The target is a DUF211 domain-containing protein from Thermoprotei, and the sequence used here may be one domain of it.

Target sequence: MIKRLVLDVLIPIKGPSIVDIAENLSRVKGVNAVNITVKEVDVETQNIIVVIEGENIDFGETRVLIEELGGVIHSVDQVVAGKKIVEVPREIYEEL

The binder is a nanobody (VHH) of 112 residues, numbered sequentially along its chain rather than by an antibody scheme.

Starting design: EVQLVESGGGLVQAGGSLRLSCVASGIIVEDSALAWYRQPPGNERDWVATIGTERTFYADSVKGRFTVSRDNAKNTLYLQMNSLEPEDTATYYCWDQRNKIWGQGTLVTVSS

In silico complex, binder last:
Amino acid sequence: MIKRLVLDVLIPIKGPSIVDIAENLSRVKGVNAVNITVKEVDVETQNIIVVIEGENIDFGETRVLIEELGGVIHSVDQVVAGKKIVEVPREIYEEL
Amino acid sequence: EVQLVESGGGLVQAGGSLRLSCVASGIIVEDSALAWYRQPPGNERDWVATIGTERTFYADSVKGRFTVSRDNAKNTLYLQMNSLEPEDTATYYCWDQRNKIWGQGTLVTVSS
């Protein structure tokens, strides 16, 4: 059961905003919270980090919704699954 | 090849309604994520609405007033625009997300 996804996503400047994306992702079944942070802005695109937390998050539905709103998932940077959240130990985190 | 042709634009008074059509060829509208954008005079193109496989999405400025839909038999995307305001004046474009194809646009003018 997926409890957290951290996605590196590319979106076009001229399209649905990070506000539109966050609001729509927050309404997906199993999603409790969404955080979207802009990492980098280029002339035509934005690189954003999408953090989704919840219970039984459906990765497929999340991917489809992001893609329909114009996003391209560049990478899946973190997945937390199971009965509880396990955080990355400090030593490993600082090397990431 | 993929083509999108918009129609239904025209002059309408504030408070009025229009329905825009986007006839597609080279793709199946039922299976596609398609969107409406608009370009106000002298401004950049803005997102209006998207119809995905299971949901529709709307920009805040048009929520409750505009409805996107499709007619699969006619391979056509629609934009029903109600309670039109002068700020809705723009050239409206259909957009195919996958193929990165724009239509030619249809002009909507809302007079006060």

The site spans two helical stretches of the target, one carrying D20, E23, N24 and R27, the other E61, L65, E67, E68 and L69. Loop residues K14, G15, P16, V28 and G70 lie alongside, giving a largely acidic surface with a nonpolar patch at the two leucines. All structures and binding effects described here are computed predictions, and none is a measurement.

In the starting design, the binder's CDR2 faces the leucines and their neighbours. F57 rests on target N24, L65 and L69, T53 hydrogen-bonds to target E68, and R55 forms a salt bridge with target E61. A33 in CDR1 touches target E68, and Q97 in CDR3 hydrogen-bonds to the backbone of target E67. In the framework, W47 covers target G15, P16 and D20, while E44 pairs with target K14.

Every mutation is in the binder. Each variant is made from, and compared with, the best design so far, called the incumbent.

## Variant 1

T53S+F57Y+Q97F comes out behind the starting design in the prediction. Y57 keeps the ring contacts of phenylalanine and adds a hydrogen bond to target E68. S53, however, retains only its backbone bond to E68, and F97 trades the bond to the target's E67 backbone for nonpolar contact with E68 and G70. Binder R55 also leaves target L65. The lost hydrogen bonds may outweigh the new one, but the three effects cannot be separated.

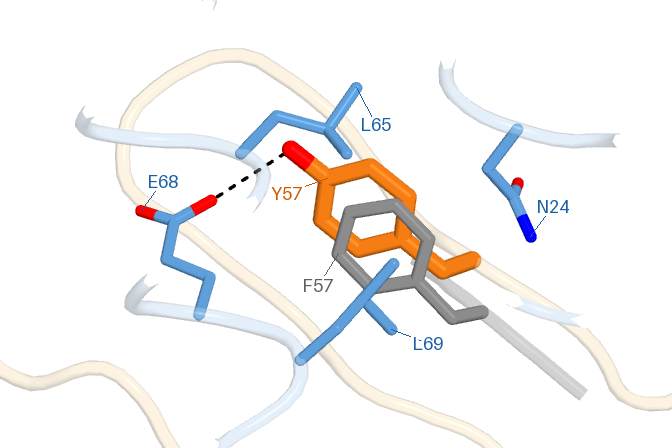
F57Y beside target N24, L65, E68 and L69, with the old side chain gray, the new one orange and the target's residues blue. Only one of the repeated predictions is pictured each time, with dashes for its possible hydrogen bonds; a bond that most other predictions lack is treated as absent in the text.

## Variant 2

T53L+F57W is predicted to destabilize the complex severely. The variant cannot be placed reliably on the target, so its contacts are unknown. Leucine lacks the hydroxyl that T53 offers to target E68, and tryptophan may be too large for the space F57 fills over the target's leucines. The starting design remains the incumbent.

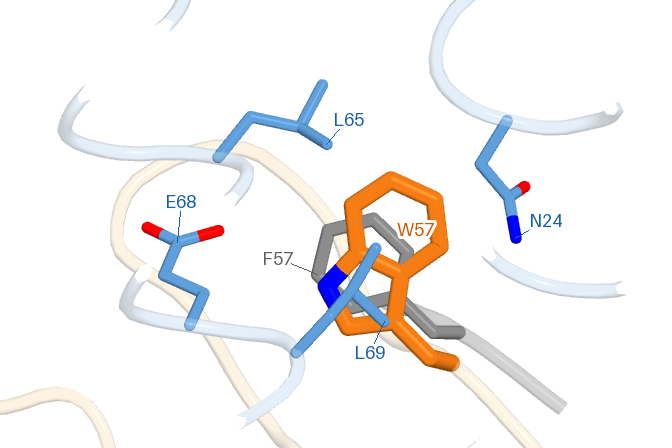
F57W with target N24, L65, E68 and L69.

## Variant 3

G52Y+T53I+R55N, all in CDR2, comes out ahead in the prediction and becomes the incumbent. Where glycine only grazes target E68, Y52 lays a ring against E68 and L69. I53 gives up threonine's hydrogen bonds and has no lasting contact, while N55 exchanges the salt bridge with target E61 for a hydrogen bond to target N24.

The binder also moves, bringing framework residues R45, D46 and W47 to target K14 and relieving the like-charge approach of binder D60 to target D20. The gain may owe as much to this repositioning as to any one side chain.

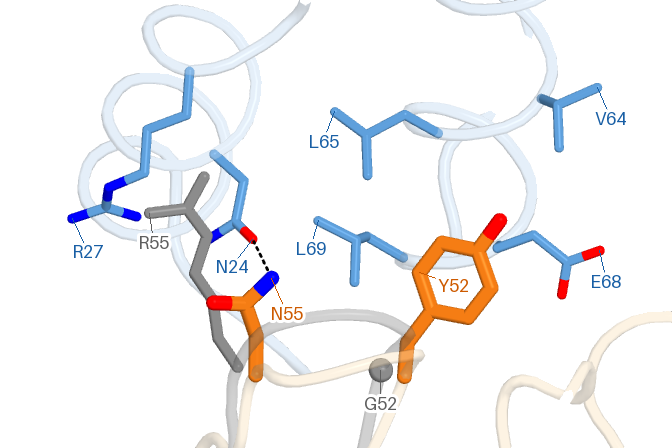
R55N and G52Y near target N24, L65, E68 and L69, with the old binder laid onto the new pose.

## Variant 4

A33I+Y52G is predicted to stabilize the complex further. In CDR1, I33 reaches both E67 and E68 of the target, where alanine touches only E68. A branched hydrocarbon suits the methylene groups of glutamate, even though the tip of that side chain is charged.

With glycine restored at 52, the tyrosine contacts vanish and the binder shifts again. Its salt bridges to target K14 break, but Y37 meets target G15, W47 regains target D20, and the I53 backbone bonds to target E68. Binder N55 now bonds to E68 as well. Removing the ring plausibly lets CDR2 settle against this glutamate. The new incumbent carries A33I+T53I+R55N relative to the start.

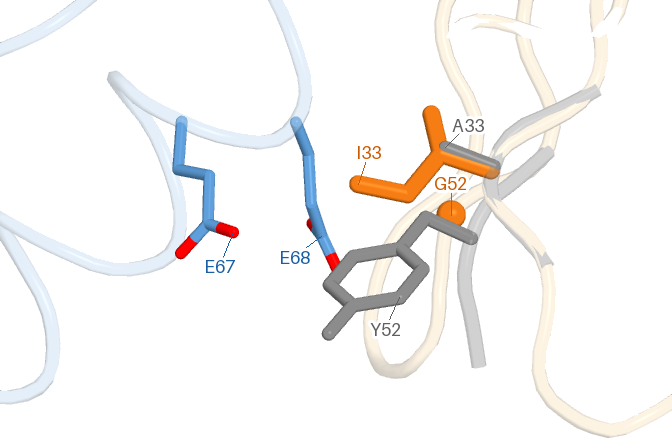
Y52G and A33I beside target E67 and E68, with the old binder laid onto the new pose.

## Variant 5

With T50D+G52A+E54I, the design falls far behind in the prediction, and no dependable binding arrangement emerges. In the incumbent, CDR2 residues T50 and G52 lie at the edge of target E68, while E54 touches target V64 and bonds to E68 through its backbone. Aspartate at 50 would put a negative charge near that carboxylate, and a methyl group at 52 could crowd it. The part played by I54 is unclear.

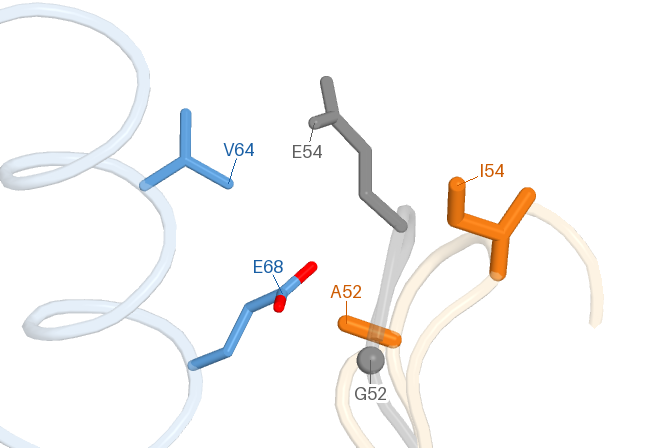
E54I and G52A near target V64 and E68, with the variant laid onto the earlier design's pose.

## Variant 6

A large destabilization is predicted for I33A+Q97R, whose position on the target is uncertain. Both mutations alter residues that meet target E67. Alanine shortens the reach of I33, and arginine replaces the amide that bonds to the E67 backbone. A positive charge might seem suited to this acidic surface, but it may be a poor substitute for a well-placed neutral donor.

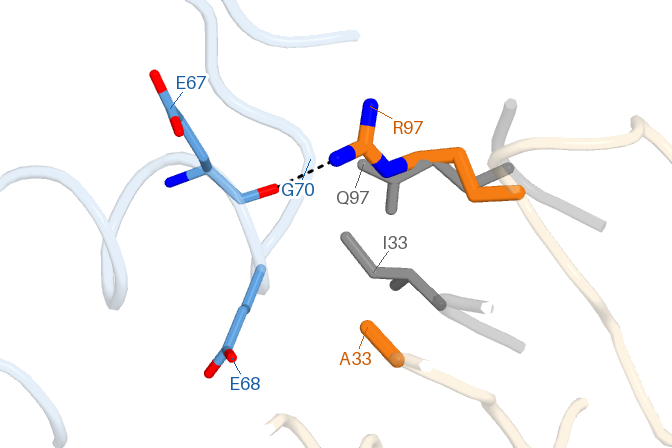
Q97R and I33A with target E67, E68 and G70.

## Variant 7

N55G+F57L+Q97D comes out far behind in the prediction and yields no trustworthy pose. Glycine removes the N55 side chain that bonds to target E68, and leucine replaces the flat ring spanning target N24, L65, E68 and L69. Aspartate at 97 cannot donate a hydrogen bond to the target's E67 backbone, and it brings negative charge toward an acidic helix. Any of these could contribute.

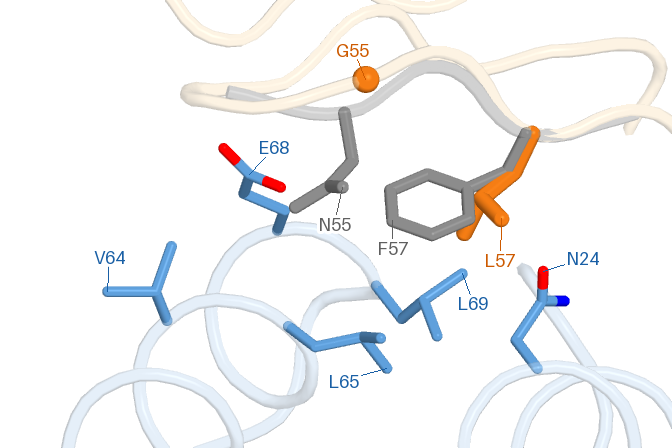
F57L and N55G near target N24, L65, E68 and L69, with the variant laid onto the earlier design's pose.

## Variant 8

The pair I53H+N55L is predicted to destabilize the complex greatly, leaving the binding geometry unresolved. In the incumbent, both positions bond to target E68 through their backbones, and N55 adds its side chain. Leucine cannot supply that amide bond. Histidine removes the β-branching at 53, which may help shape the loop.

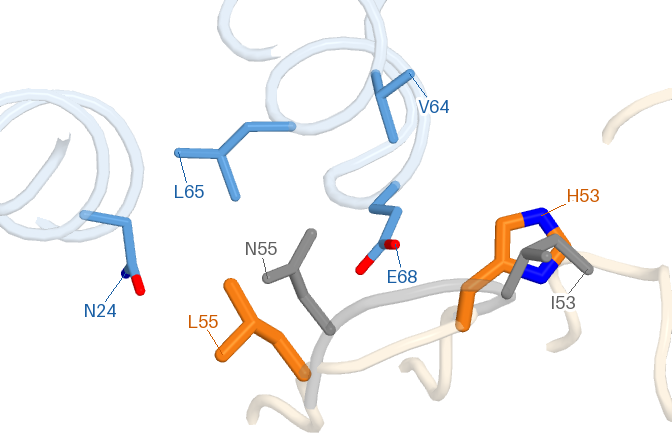
N55L and I53H with target N24, V64, L65 and E68.

## Variant 9

I33A+G52A puts the design far behind in the prediction. A33 loses target E67, and the new methyl group at 52 presses against target E68. The binder shifts toward target K14, which now bonds with Y37, E44 and R45, while contacts with target G15, D20 and V64 are lost.

This resembles a reversal of variant 4. Together, the two results suggest that isoleucine at 33 with glycine at 52 supports a better seating than the one leaning on K14, though neither separates the two positions.

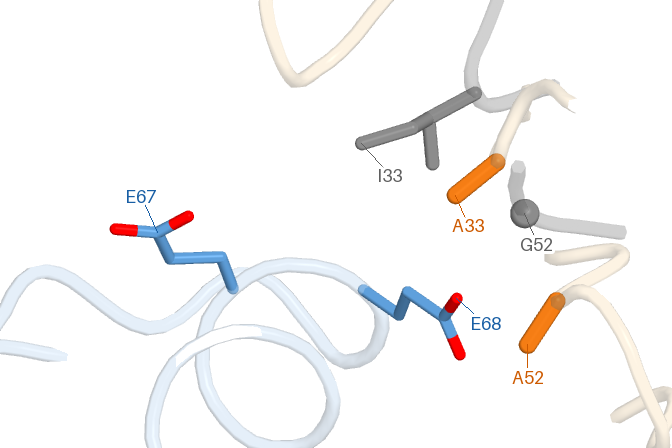
I33A and G52A beside target E67 and E68.

## Variant 10

For G52P+I53R+F57H, the prediction is a severely destabilized complex with no well-defined pose. Proline restricts the backbone just before residue 53, whose main chain bonds to target E68. Arginine puts a long charged chain in place of the compact I53, and histidine offers the target's leucines a smaller, more polar ring than F57 does.

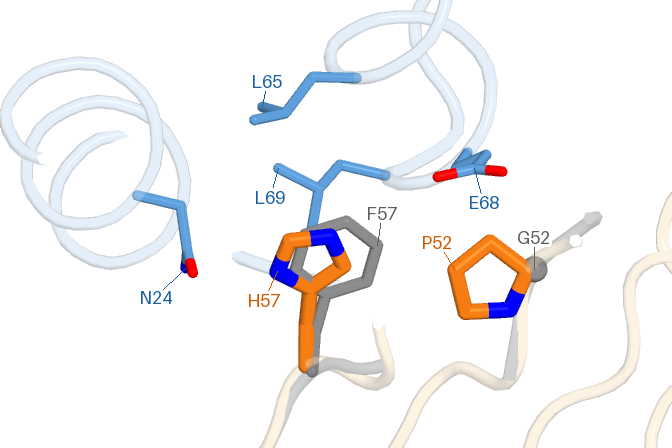
F57H and G52P near target N24, L65, E68 and L69, with the variant laid onto the earlier design's pose.

## Variant 11

G52N+I53Y+F57Q also lands far behind in the prediction, without a credible placement. Glutamine removes the aromatic cover from target L65 and L69. Asparagine and tyrosine add bulk where the incumbent's CDR2 backbone runs close to target E68, so the cause could lie in either region.

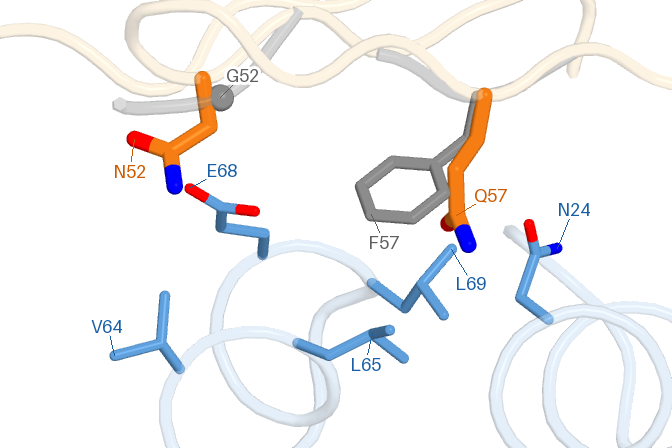
F57Q and G52N near target N24, L65, E68 and L69, with the variant laid onto the earlier design's pose.

## Variant 12

G52N+I53Y is predicted to destabilize the complex heavily, and its pose is again uncertain. Binder F57 is intact here, so the changes at 52 and 53 suffice for a large loss without F57Q. They may disturb the backbone approach to target E68. Bulk at 52 is not a complete explanation, since variant 3 accommodates tyrosine there in a shifted pose.

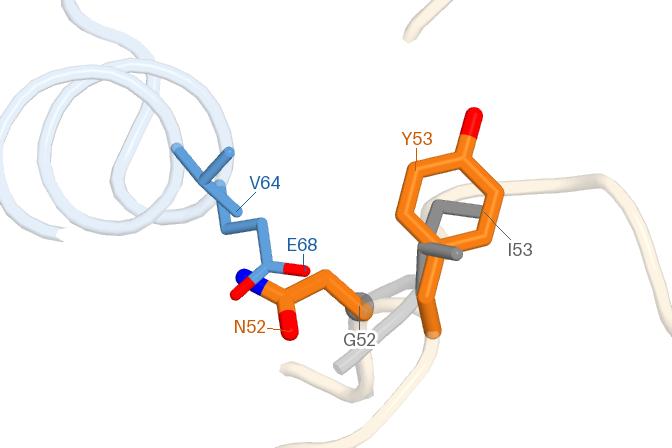
G52N and I53Y near target V64 and E68, with the variant laid onto the earlier design's pose.

## Variant 13

N55K+F57I+Q97N trails the incumbent by a wide margin in the prediction, and no reliable complex is obtained. Lysine could in principle pair with a target glutamate, but it replaces an amide already bonded to E68. Isoleucine keeps position 57 nonpolar without the breadth of a ring, and asparagine at 97 may be too short to reach the target's E67 backbone.

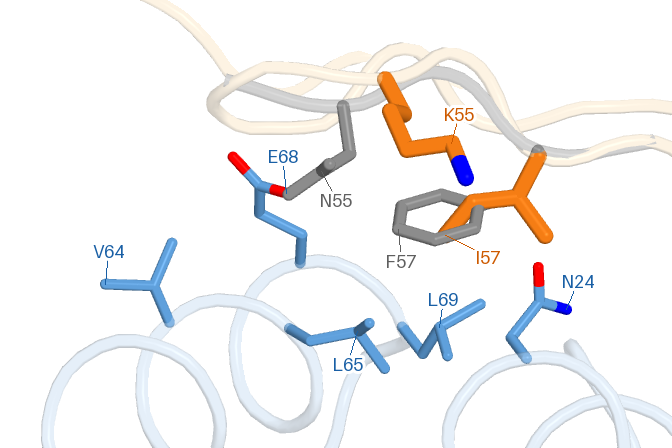
F57I and N55K near target N24, L65, E68 and L69, with the variant laid onto the earlier design's pose.

## Variant 14

E54K+N55R+F57Y is predicted to stabilize the complex, and it takes over as the incumbent. Y57 preserves the ring's contacts with target N24, L65, E68 and L69, and its hydroxyl adds a hydrogen bond to E68. R55 gives up asparagine's bonds to E68 but restores the salt bridge with target E61. Binder W47 also gains target L69.

K54 loses the contact with target V64 and the backbone bond to E68, yet swapping a negative charge for a positive one plausibly helps near this acidic helix. F57Y makes the same hydrogen bond in variant 1, which comes out behind, so the credit belongs to the combination.

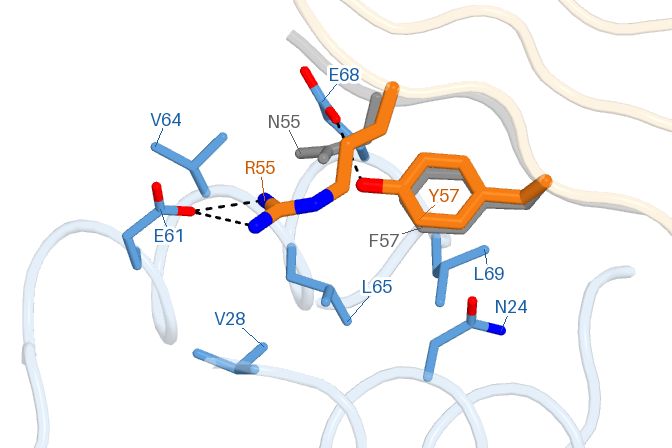
F57Y and N55R with target N24, E61, L65, E68 and L69.

## Variant 15

K54N+Y58R+Q97R comes out far behind in the prediction. N54, like lysine, only skims target E68, and R58 in CDR2 loses tyrosine's marginal contact with target D20. The clearest change is at 97, where arginine merely brushes target E67 and G70 and the hydrogen bond to the E67 backbone disappears. That loss is a plausible cause, consistent with variant 6, although Q97R is never tested alone.

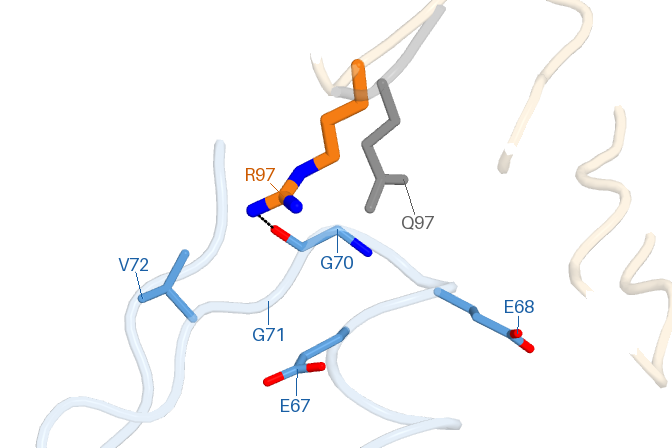
Q97R beside target E67, E68 and G70.

## Variant 16

G52R+R55S is predicted to destabilize the complex sharply, and the binder finds no convincing position. Serine is too short to replace the salt bridge from R55 to target E61. Arginine at 52 complements target E68 in charge, but may not fit where the incumbent has only glycine. The incumbent stands.

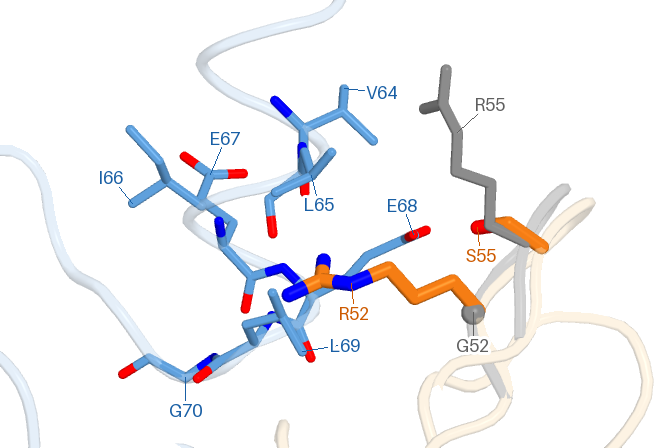
G52R and R55S near target L65, E67, E68 and L69, with the variant laid onto the earlier design's pose.

## The final design

The best design overall is variant 14, which differs from the start by A33I+T53I+E54K+F57Y. It comes out far ahead of the starting design in the prediction, and its interface is modelled with confidence.

Final design: EVQLVESGGGLVQAGGSLRLSCVASGIIVEDSILAWYRQPPGNERDWVATIGIKRTYYADSVKGRFTVSRDNAKNTLYLQMNSLEPEDTATYYCWDQRNKIWGQGTLVTVSS

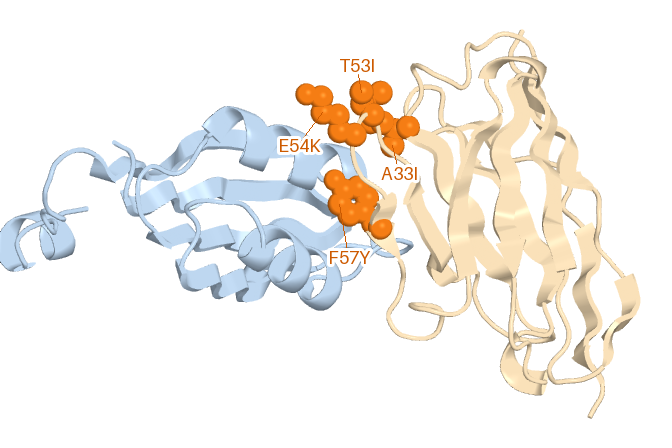
The whole final complex, with the target pale blue, the binder pale orange and the side chains that differ from the start as orange spheres.

## What this target wants

The predictions favor a binder built around target E68 and the neighbouring L65 and L69. An aromatic ring at binder position 57 covers this patch, with tyrosine also able to bond to E68. Isoleucine at 33 lies against the same glutamate, while glycine at 52 and a compact, branched residue at 53 appear to let the CDR2 backbone reach it. Around this centre, the favored design has arginine at 55 for target E61, lysine at 54 near the acidic helix, and glutamine at 97 for the target's E67 backbone. Framework Y37 and W47 provide aromatic cover for the target loop at G15 and P16.

The predictions disfavor variants that replace Q97, put anything but phenylalanine or tyrosine at 57, or add a side chain at 52 once I33 is in place. Positive charge is no general remedy, since variants with arginine at 52, 53, 58 or 97 all come out far behind. These preferences are inferred from combined mutations. Like charges also remain close in the final model, with binder D60 near target D20 and E23 and binder K63 near target R27, and whether relieving them would help is untested.